The starting design is a helical minibinder of 87 residues, modelled with its first helix lying against the target, an SgcJ/EcaC family oxidoreductase from a Betaproteobacteria bacterium. All structures and binding outcomes here are computational predictions, not measurements.

Target sequence: MSAFREALGRHLLAIEERDLDALAATVAPDGVLLVMADGRLVRSTEEFLRTHREWFAMKNWRLEVKPVHVYESAALGVALLHLEYREHPPDRPPTRQLSLLTLVFQNRNGKWLMFQDQNTPIQK

Starting binder: EEDDAERRRALEELLFYVYLQLERAERHGDDPEEVERFARWFERLERFFDDLGENGADDDDVKILTRLLEALLKAIMDFMERARRRR

Structure prediction before any mutation:
Amino acid sequence: MSAFREALGRHLLAIEERDLDALAATVAPDGVLLVMADGRLVRSTEEFLRTHREWFAMKNWRLEVKPVHVYESAALGVALLHLEYREHPPDRPPTRQLSLLTLVFQNRNGKWLMFQDQNTPIQK
Amino acid sequence: EEDDAERRRALEELLFYVYLQLERAERHGDDPEEVERFARWFERLERFFDDLGENGADDDDVKILTRLLEALLKAIMDFMERARRRR
Repeated sequence: MSAFREALGRHLLAIEERDLDALAATVAPDGVLLVMADGRLVRSTEEFLRTHREWFAMKNWRLEVKPVHVYESAALGVALLHLEYREHPPDRPPTRQLSLLTLVFQNRNGKWLMFQDQNTPIQK
Repeated sequence: EEDDAERRRALEELLFYVYLQLERAERHGDDPEEVERFARWFERLERFFDDLGENGADDDDVKILTRLLEALLKAIMDFMERARRRR
């Protein structure tokens, strides 16, 4: 398994486990671009991690991830992932949302760090 | 050429998906001996995949490795479902 794919795996599992420290270790410390489903942009690592901290504090959700396409060069790794996001608060009906997630990692001297996160909602 | 690259890419994506499920099993599985057996199984299939890249893949080898990876994936996912029910 390549170093890029290992870093991608750690990133995805950190989200599943709500482990913010593990997530931060896979993210570029000097800047991240998050493209939200509605087109808003998050342009800093600090804000990226703050939004994930808030999300991880919510308890009634599950994320399932399946790779669709993974590309790797010496400098860049790109993953397109199918996401299934489910919420079931105990006092509300369950919800289910489908989307595509693009993650872009950069090779920095053998360490692979995510620096762009893009969300595309699946609508039908 | 295009078909070979596409087949290898699809196989590599399946290999990564199995790797991800094995990592989940290592973190959340309740039987470390079974997880170790899955890990050894995966290592053999990863070597098979690497050998195909060095020697060129034919259709039979790709089909065999795909079926073996799918069998391992099913075994890991069934194991994880049983572990979840026991919690």

The binder's F16 sits among target M1, R5, L8 and P67, while its R24 and R27 form salt bridges with target E16 and E17. Every change below is to the binder, in its first helix unless noted, and each mutant is compared with the parent sequence, meaning the best design so far.

## Y19K

Q: The binder's Y19 rests against target M1 and E6. Is Y19K expected to improve, impair or maintain binding?

A: It likely impairs binding severely, and the model finds no reliable placement for the mutant. Lysine could in principle pair with target E6, but the ring's broad packing surface seems to matter more.

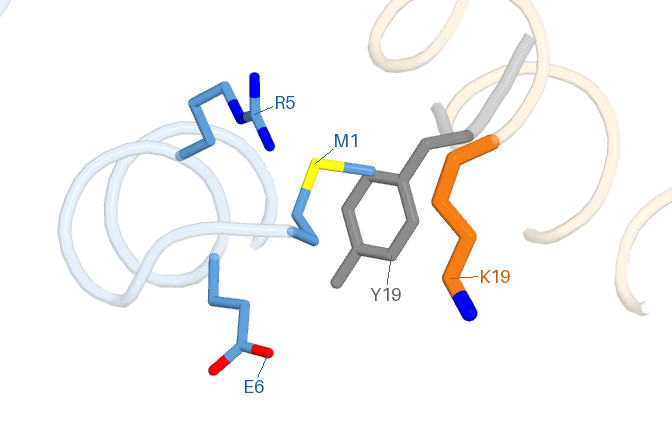
Y19K beside target M1, R5 and E6, with the old side chain gray, the new one orange and target residues blue. Here and below, any dashes link polar atoms that lie close in one sampled model; the text counts only contacts that most of the models share.

## F16W

Q: F16 lies among target M1, R5, L8 and P67. What's the predicted binding outcome of F16W?

A: No meaningful shift, so the parent sequence stays. Tryptophan keeps those neighbors, reaches target L12 and L81, and hydrogen-bonds to the backbone of target R5. The site has room for the larger ring, but extra contacts do not guarantee a gain.

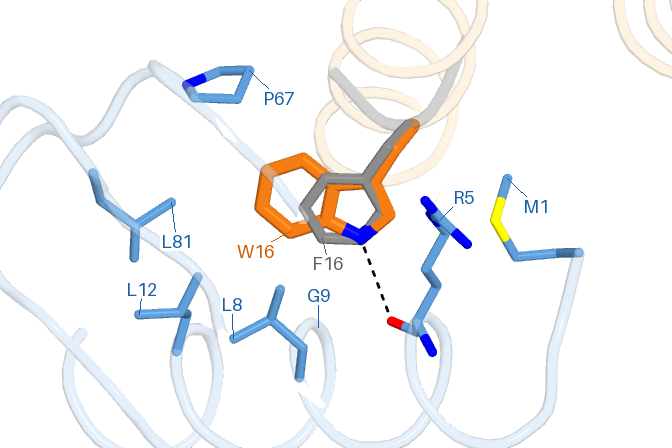
F16W among target M1, R5, L8, L12, P67 and L81.

## L20Q and E46Y

Q: L20 grazes target G9 and L12, and E46, in the second helix, hydrogen-bonds to the backbone of target M1. With L20Q and E46Y, would the modelled complex be more or less stable?

A: Much less stable, with no trustworthy binding position. A polar amide may suit the nonpolar patch poorly, or losing the hydrogen bond may hurt. The two changes cannot be separated.

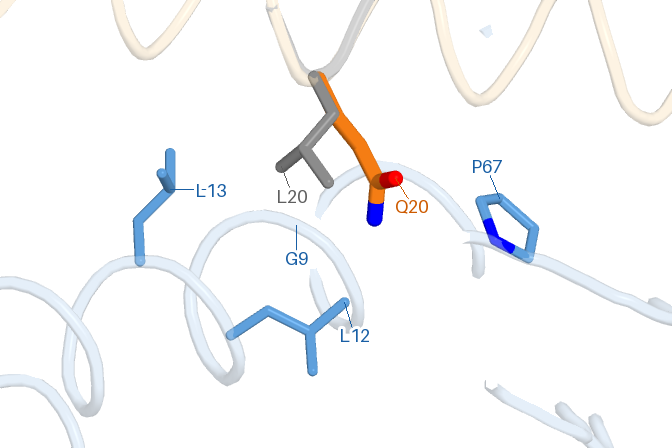
L20Q, laid onto the earlier design's pose, near target G9, L12, L13 and P67.

## E23K

Q: E23 leans on target L13. Should we expect E23K to improve, impair or maintain binding?

A: It likely improves binding, and E23K enters the parent sequence. Lysine still leans on target L13, and the binder's E13 picks up target V68. No salt bridge appears at this position, but swapping negative for positive plausibly suits a helix bearing the target's acidic E16 and E17.

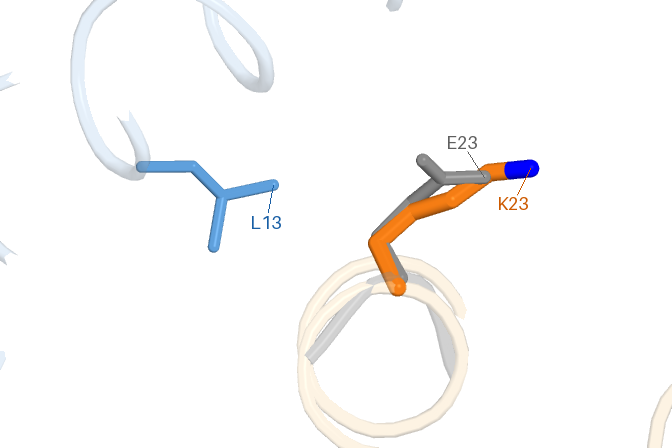
E23K next to target L13.

## L20Y

Q: L20 only brushes target G9, L12 and P67. What does the model predict for L20Y?

A: An improvement, which is carried forward. Tyrosine settles against target L12 and L13, probably filling space that leucine left open. Elsewhere, the binder's F16 gains target L12, Y19 packs against target E6, and E13 trades its contact with target V68 for a hydrogen bond to target H69.

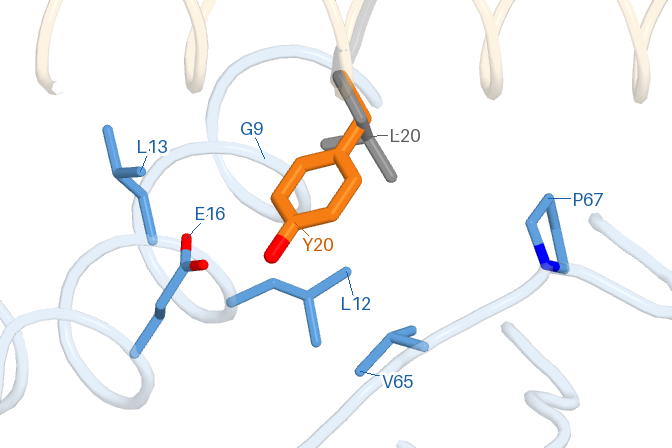
L20Y with target G9, L12, L13, E16, V65 and P67.

## R24G

Q: R24 packs against target L13 and E16 and forms salt bridges with target E16 and E64. If R24G went in, would the predicted complex be more or less stable?

A: Far less stable. Glycine scarcely reaches target L13, and a new hydrogen bond from the binder's Y20 to target E16 does not compensate. The lost salt bridges are a likely cause, and glycine may also loosen the helix.

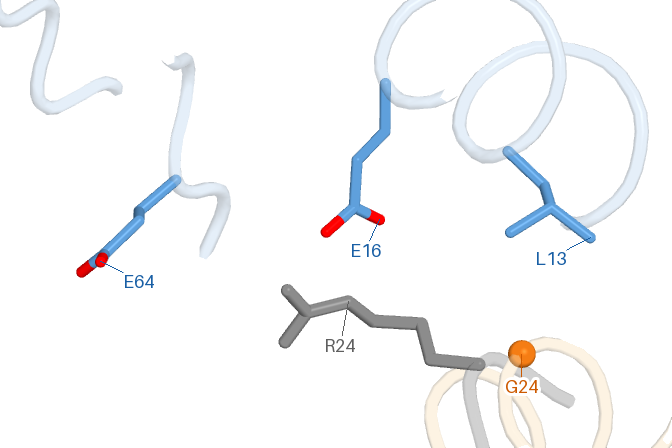
R24G opposite target L13, E16 and E64.

## F16L

Q: F16 now contacts target R5, L8, G9, L12 and P67. Is F16L predicted to improve, impair or maintain binding?

A: It likely impairs binding badly, leaving the model unsure where the binder sits. Leucine is hydrophobic too, so the site appears to need the size and flat face of an aromatic ring.

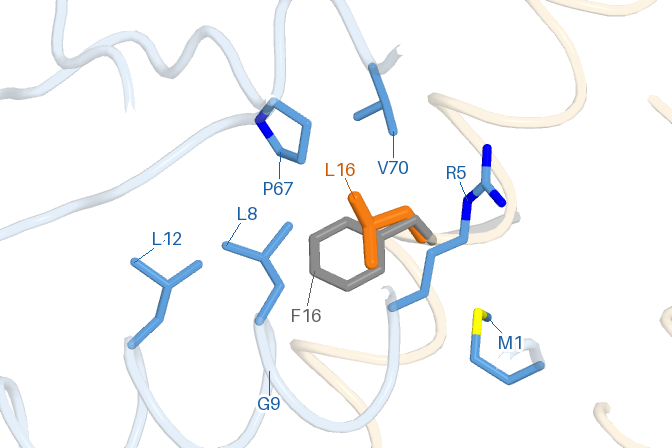
F16L amid target R5, L8, G9, L12 and P67.

## F16W and H28R

Q: F16 has those same neighbors, and H28 touches target E17. What's the computed binding outcome of F16W with H28R?

A: An improvement, and both changes join the parent sequence. W16 adds target M1, L81 and the hydrogen bond to target R5's backbone, while the binder's Y20 gains target V65. R28 makes no lasting contact, though its charge may complement the acidic surface. F16W alone was neutral in an earlier parent, so neither change can claim the credit.

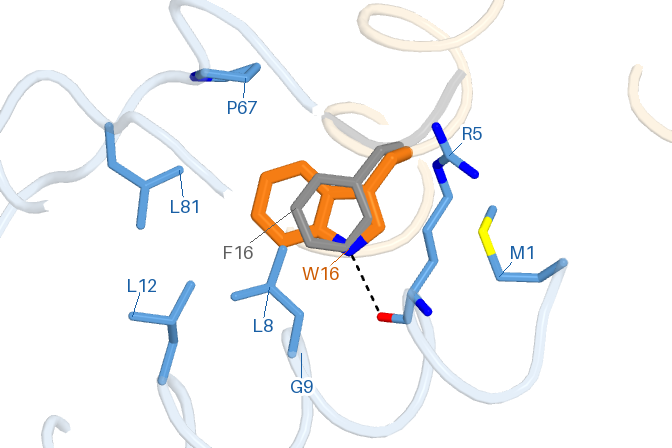
F16W surrounded by target M1, R5, L8, L12, P67 and L81.

## W16I

Q: W16 contacts target M1, R5, L8, L12, P67 and L81 and hydrogen-bonds to that arginine's backbone. Would W16I make the modelled complex more or less stable?

A: Much less stable, and no convincing arrangement emerges. Like leucine, isoleucine is probably too small for a site that accepts both phenylalanine and tryptophan.

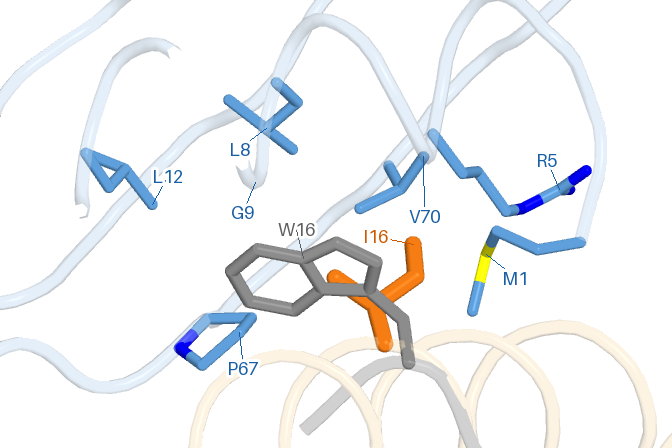
W16I near target M1, R5, L8, L12 and P67.

## R9I and Q21F

Q: R9 has no consistent target partner in this parent, and Q21 skims target E64 and V65. Are R9I and Q21F expected to improve, impair or maintain binding?

A: They likely maintain it and are not kept. I9 just grazes target H69, and F21 target E64. The binder's Y17 gains a hydrogen bond to target V65's backbone, while Y20 loses target L13. Both changed positions seem too peripheral to bury a hydrophobic group.

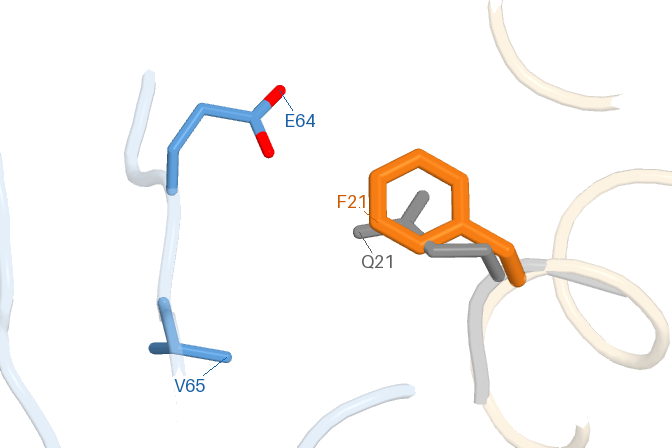
Q21F beside target E64 and V65.

## E12F

Q: E12 packs against target R5 and forms a salt bridge with it. What's the predicted outcome of E12F?

A: No meaningful shift, and E12 stays. Phenylalanine keeps the packing without the salt bridge. Either a ring against arginine is a fair substitute, or the charge pair contributes little.

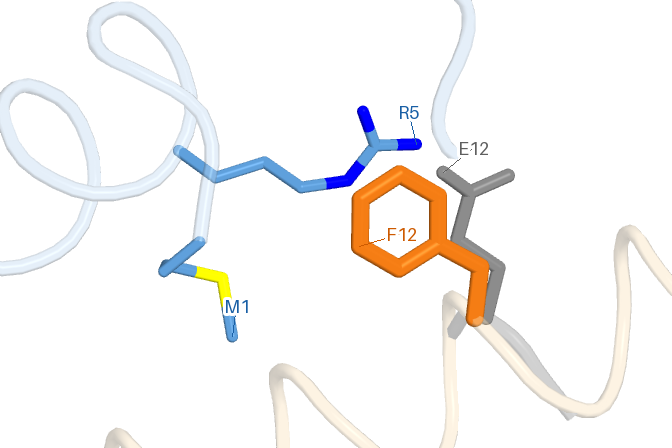
E12F with target M1 and R5.

## Y20A

Q: Y20 lies against target L12, L13 and V65. If Y20A went in, would the computed complex be more or less stable?

A: Far less stable, with no dependable docking position. Alanine's methyl group presumably cannot span these hydrophobic residues, leaving a gap in the interface.

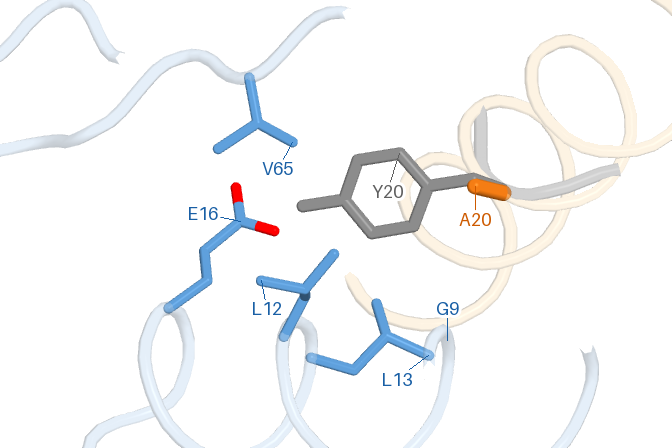
Y20A, laid onto the earlier design's pose, facing target L12, L13 and V65.

## E13A

Q: E13 contacts target H69 and V70 and hydrogen-bonds to the latter's backbone. Is E13A predicted to improve, impair or maintain binding?

A: It likely maintains binding and is not adopted. Alanine touches target P67 instead, and the binder's E12, W16 and R27 lose packing against target R5, M1 and E17, respectively. Glutamate's hydrogen bond appears dispensable.

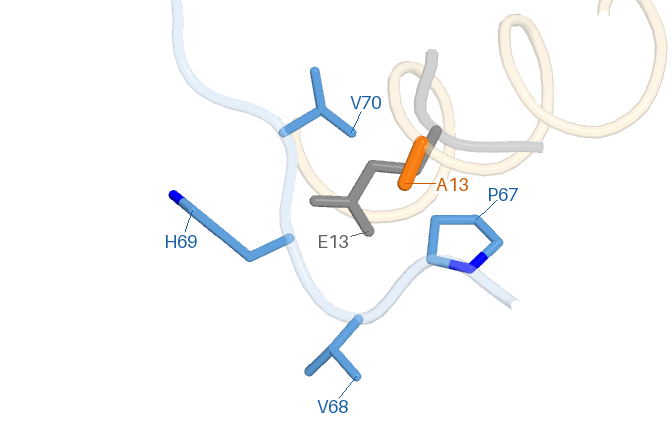
E13A alongside target P67, V68, H69 and V70.

## R27H

Q: R27 rests on target L13 and E17, making a salt bridge with the glutamate. What's the modelled binding outcome of R27H?

A: No real shift, so arginine remains. Histidine keeps both neighbors and hydrogen-bonds to target E17, although the binder's R24 slips off target L13. A hydrogen bond seems able to stand in for this salt bridge.

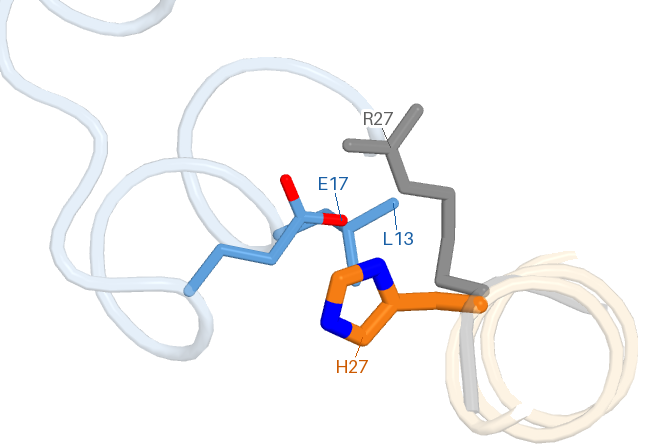
R27H against target L13 and E17.

## L15V

Q: L15 packs against target M1. Would L15V leave the predicted complex more or less stable?

A: About equally stable, and the parent sequence is unchanged. The shorter valine hardly reaches target M1, suggesting that this contact adds little.

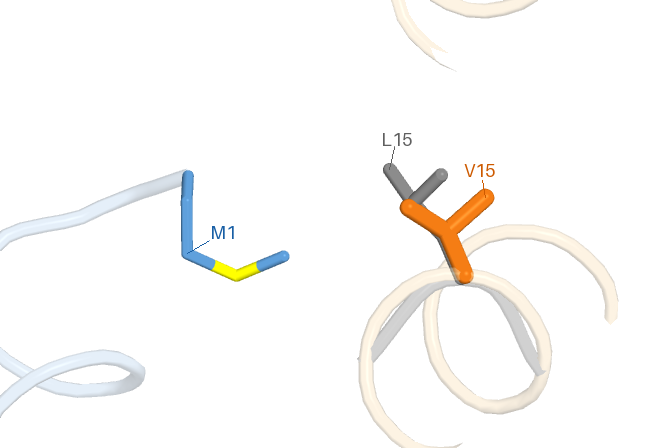
L15V near target M1.

## R24Q and R27M

Q: R24 forms salt bridges with target E16 and E64, R27 forms one with target E17, and both touch target L13. Are R24Q and R27M expected to improve, impair or maintain binding?

A: They likely impair it greatly. Q24 only brushes target L13 and E16, while M27 keeps the packing without the charge. The binder's R28 now pairs with target E17 and hydrogen-bonds to target E16's backbone, to no avail. Losing R24's salt bridges would fit the R24G result, but R27M may contribute.

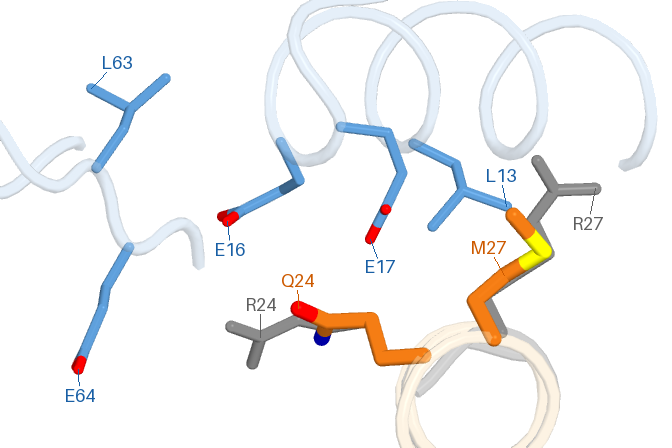
R24Q and R27M opposite target L13, E16, E17 and E64.

## Y20F and Q21E

Q: Y20 covers target L12, L13 and V65, and Q21 lightly touches target E64 and V65. What's the predicted outcome of Y20F with Q21E?

A: A large reduction. F20 keeps target L12 and L13 but exchanges V65 for G9, E21 just skims target V65, and the binder's Y19 loses target E6. Tyrosine's hydroxyl may matter, or the new glutamate may be repelled by target E64. This mutant cannot tell us which.

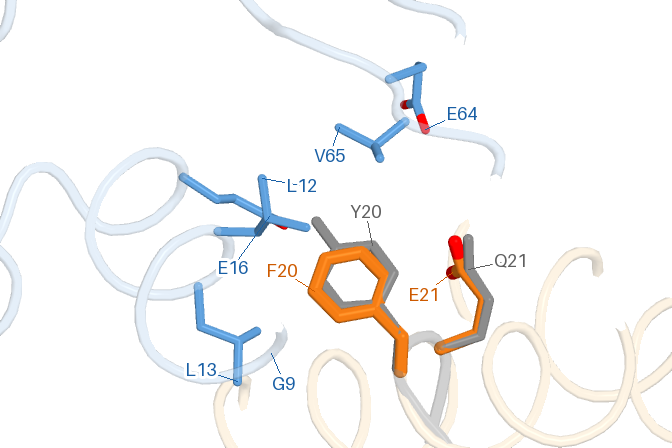
Y20F and Q21E with target G9, L12, L13, E64 and V65.

## Y20Q and R27L

Q: Y20 has those same partners, and R27 touches target L13 and pairs with target E17. With Y20Q and R27L, would the modelled complex be more or less stable?

A: Much less stable. Q20 leaves its hydrophobic partners to touch target G9 and hydrogen-bond to its backbone. L27 keeps the packing, with the binder's R28 taking over the salt bridge, but E13 and L15 lose their packing on the target. Removing the ring is a plausible cause, given Y20A, though R27L is untested alone.

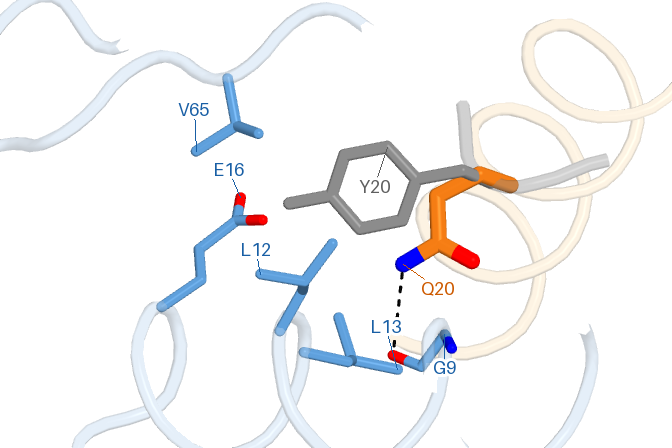
Y20Q near target G9, L12, L13 and V65.

## E13D

Q: E13 touches target H69 and V70, hydrogen-bonding to the valine's backbone. Is E13D predicted to improve, impair or maintain binding?

A: It likely improves binding and is kept. Aspartate retains target V70 and the hydrogen bond, and packs against target P67 instead of H69. Since alanine did about as well as glutamate, the gain may come from combining a compact fit with that bond.

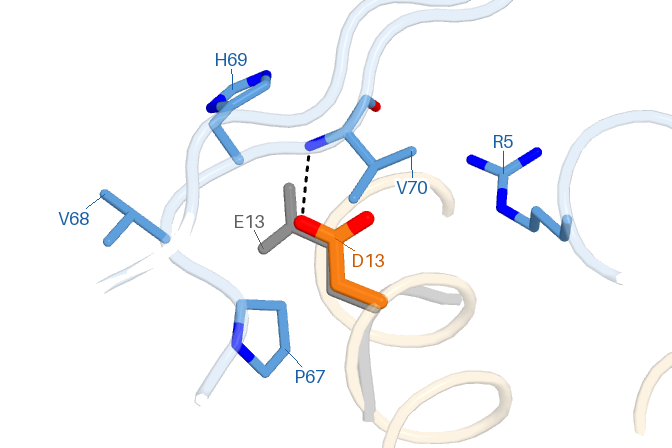
E13D beside target P67, V68, H69 and V70.

## What this target wants

The best design carries E13D, F16W, L20Y, E23K and H28R. It is predicted to bind far better than the start, with a confidently modelled interface.

Final binder: EEDDAERRRALEDLLWYVYYQLKRAERRGDDPEEVERFARWFERLERFFDDLGENGADDDDVKILTRLLEALLKAIMDFMERARRRR

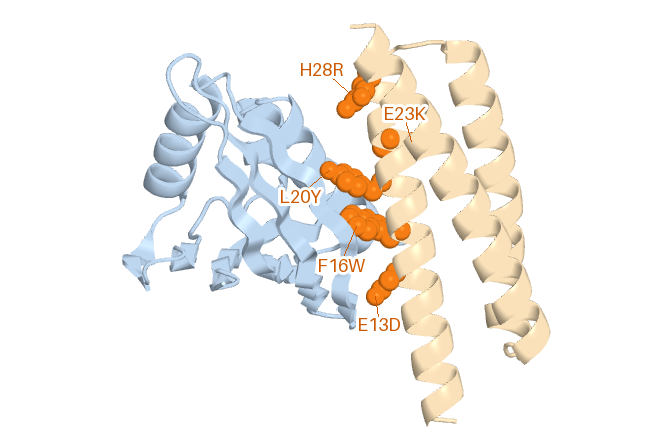
The final complex, with the target pale blue, the binder pale orange and side chains that differ from the start as orange spheres.

The predictions favor aromatic residues along the binder's first helix: tryptophan or phenylalanine at 16 against target L8, L12 and P67, tyrosine at 19 over target M1 and E6, and tyrosine at 20 across target L12, L13 and V65. Further along they favor positive charge, with arginine at 24 reaching target E16 and E64, and lysine over glutamate at 23. Arginine or histidine at 27 serves target E17, and aspartate at 13 suits the backbone of target V70. Binder positions 9, 12 and 15 look more forgiving.

The predictions argue against smaller aliphatic residues at 16, lysine at 19, alanine at 20 and stripping away the arginine at 24. Glutamine at 20 and glutamate at 21 are also suspect, though each was seen only alongside another change.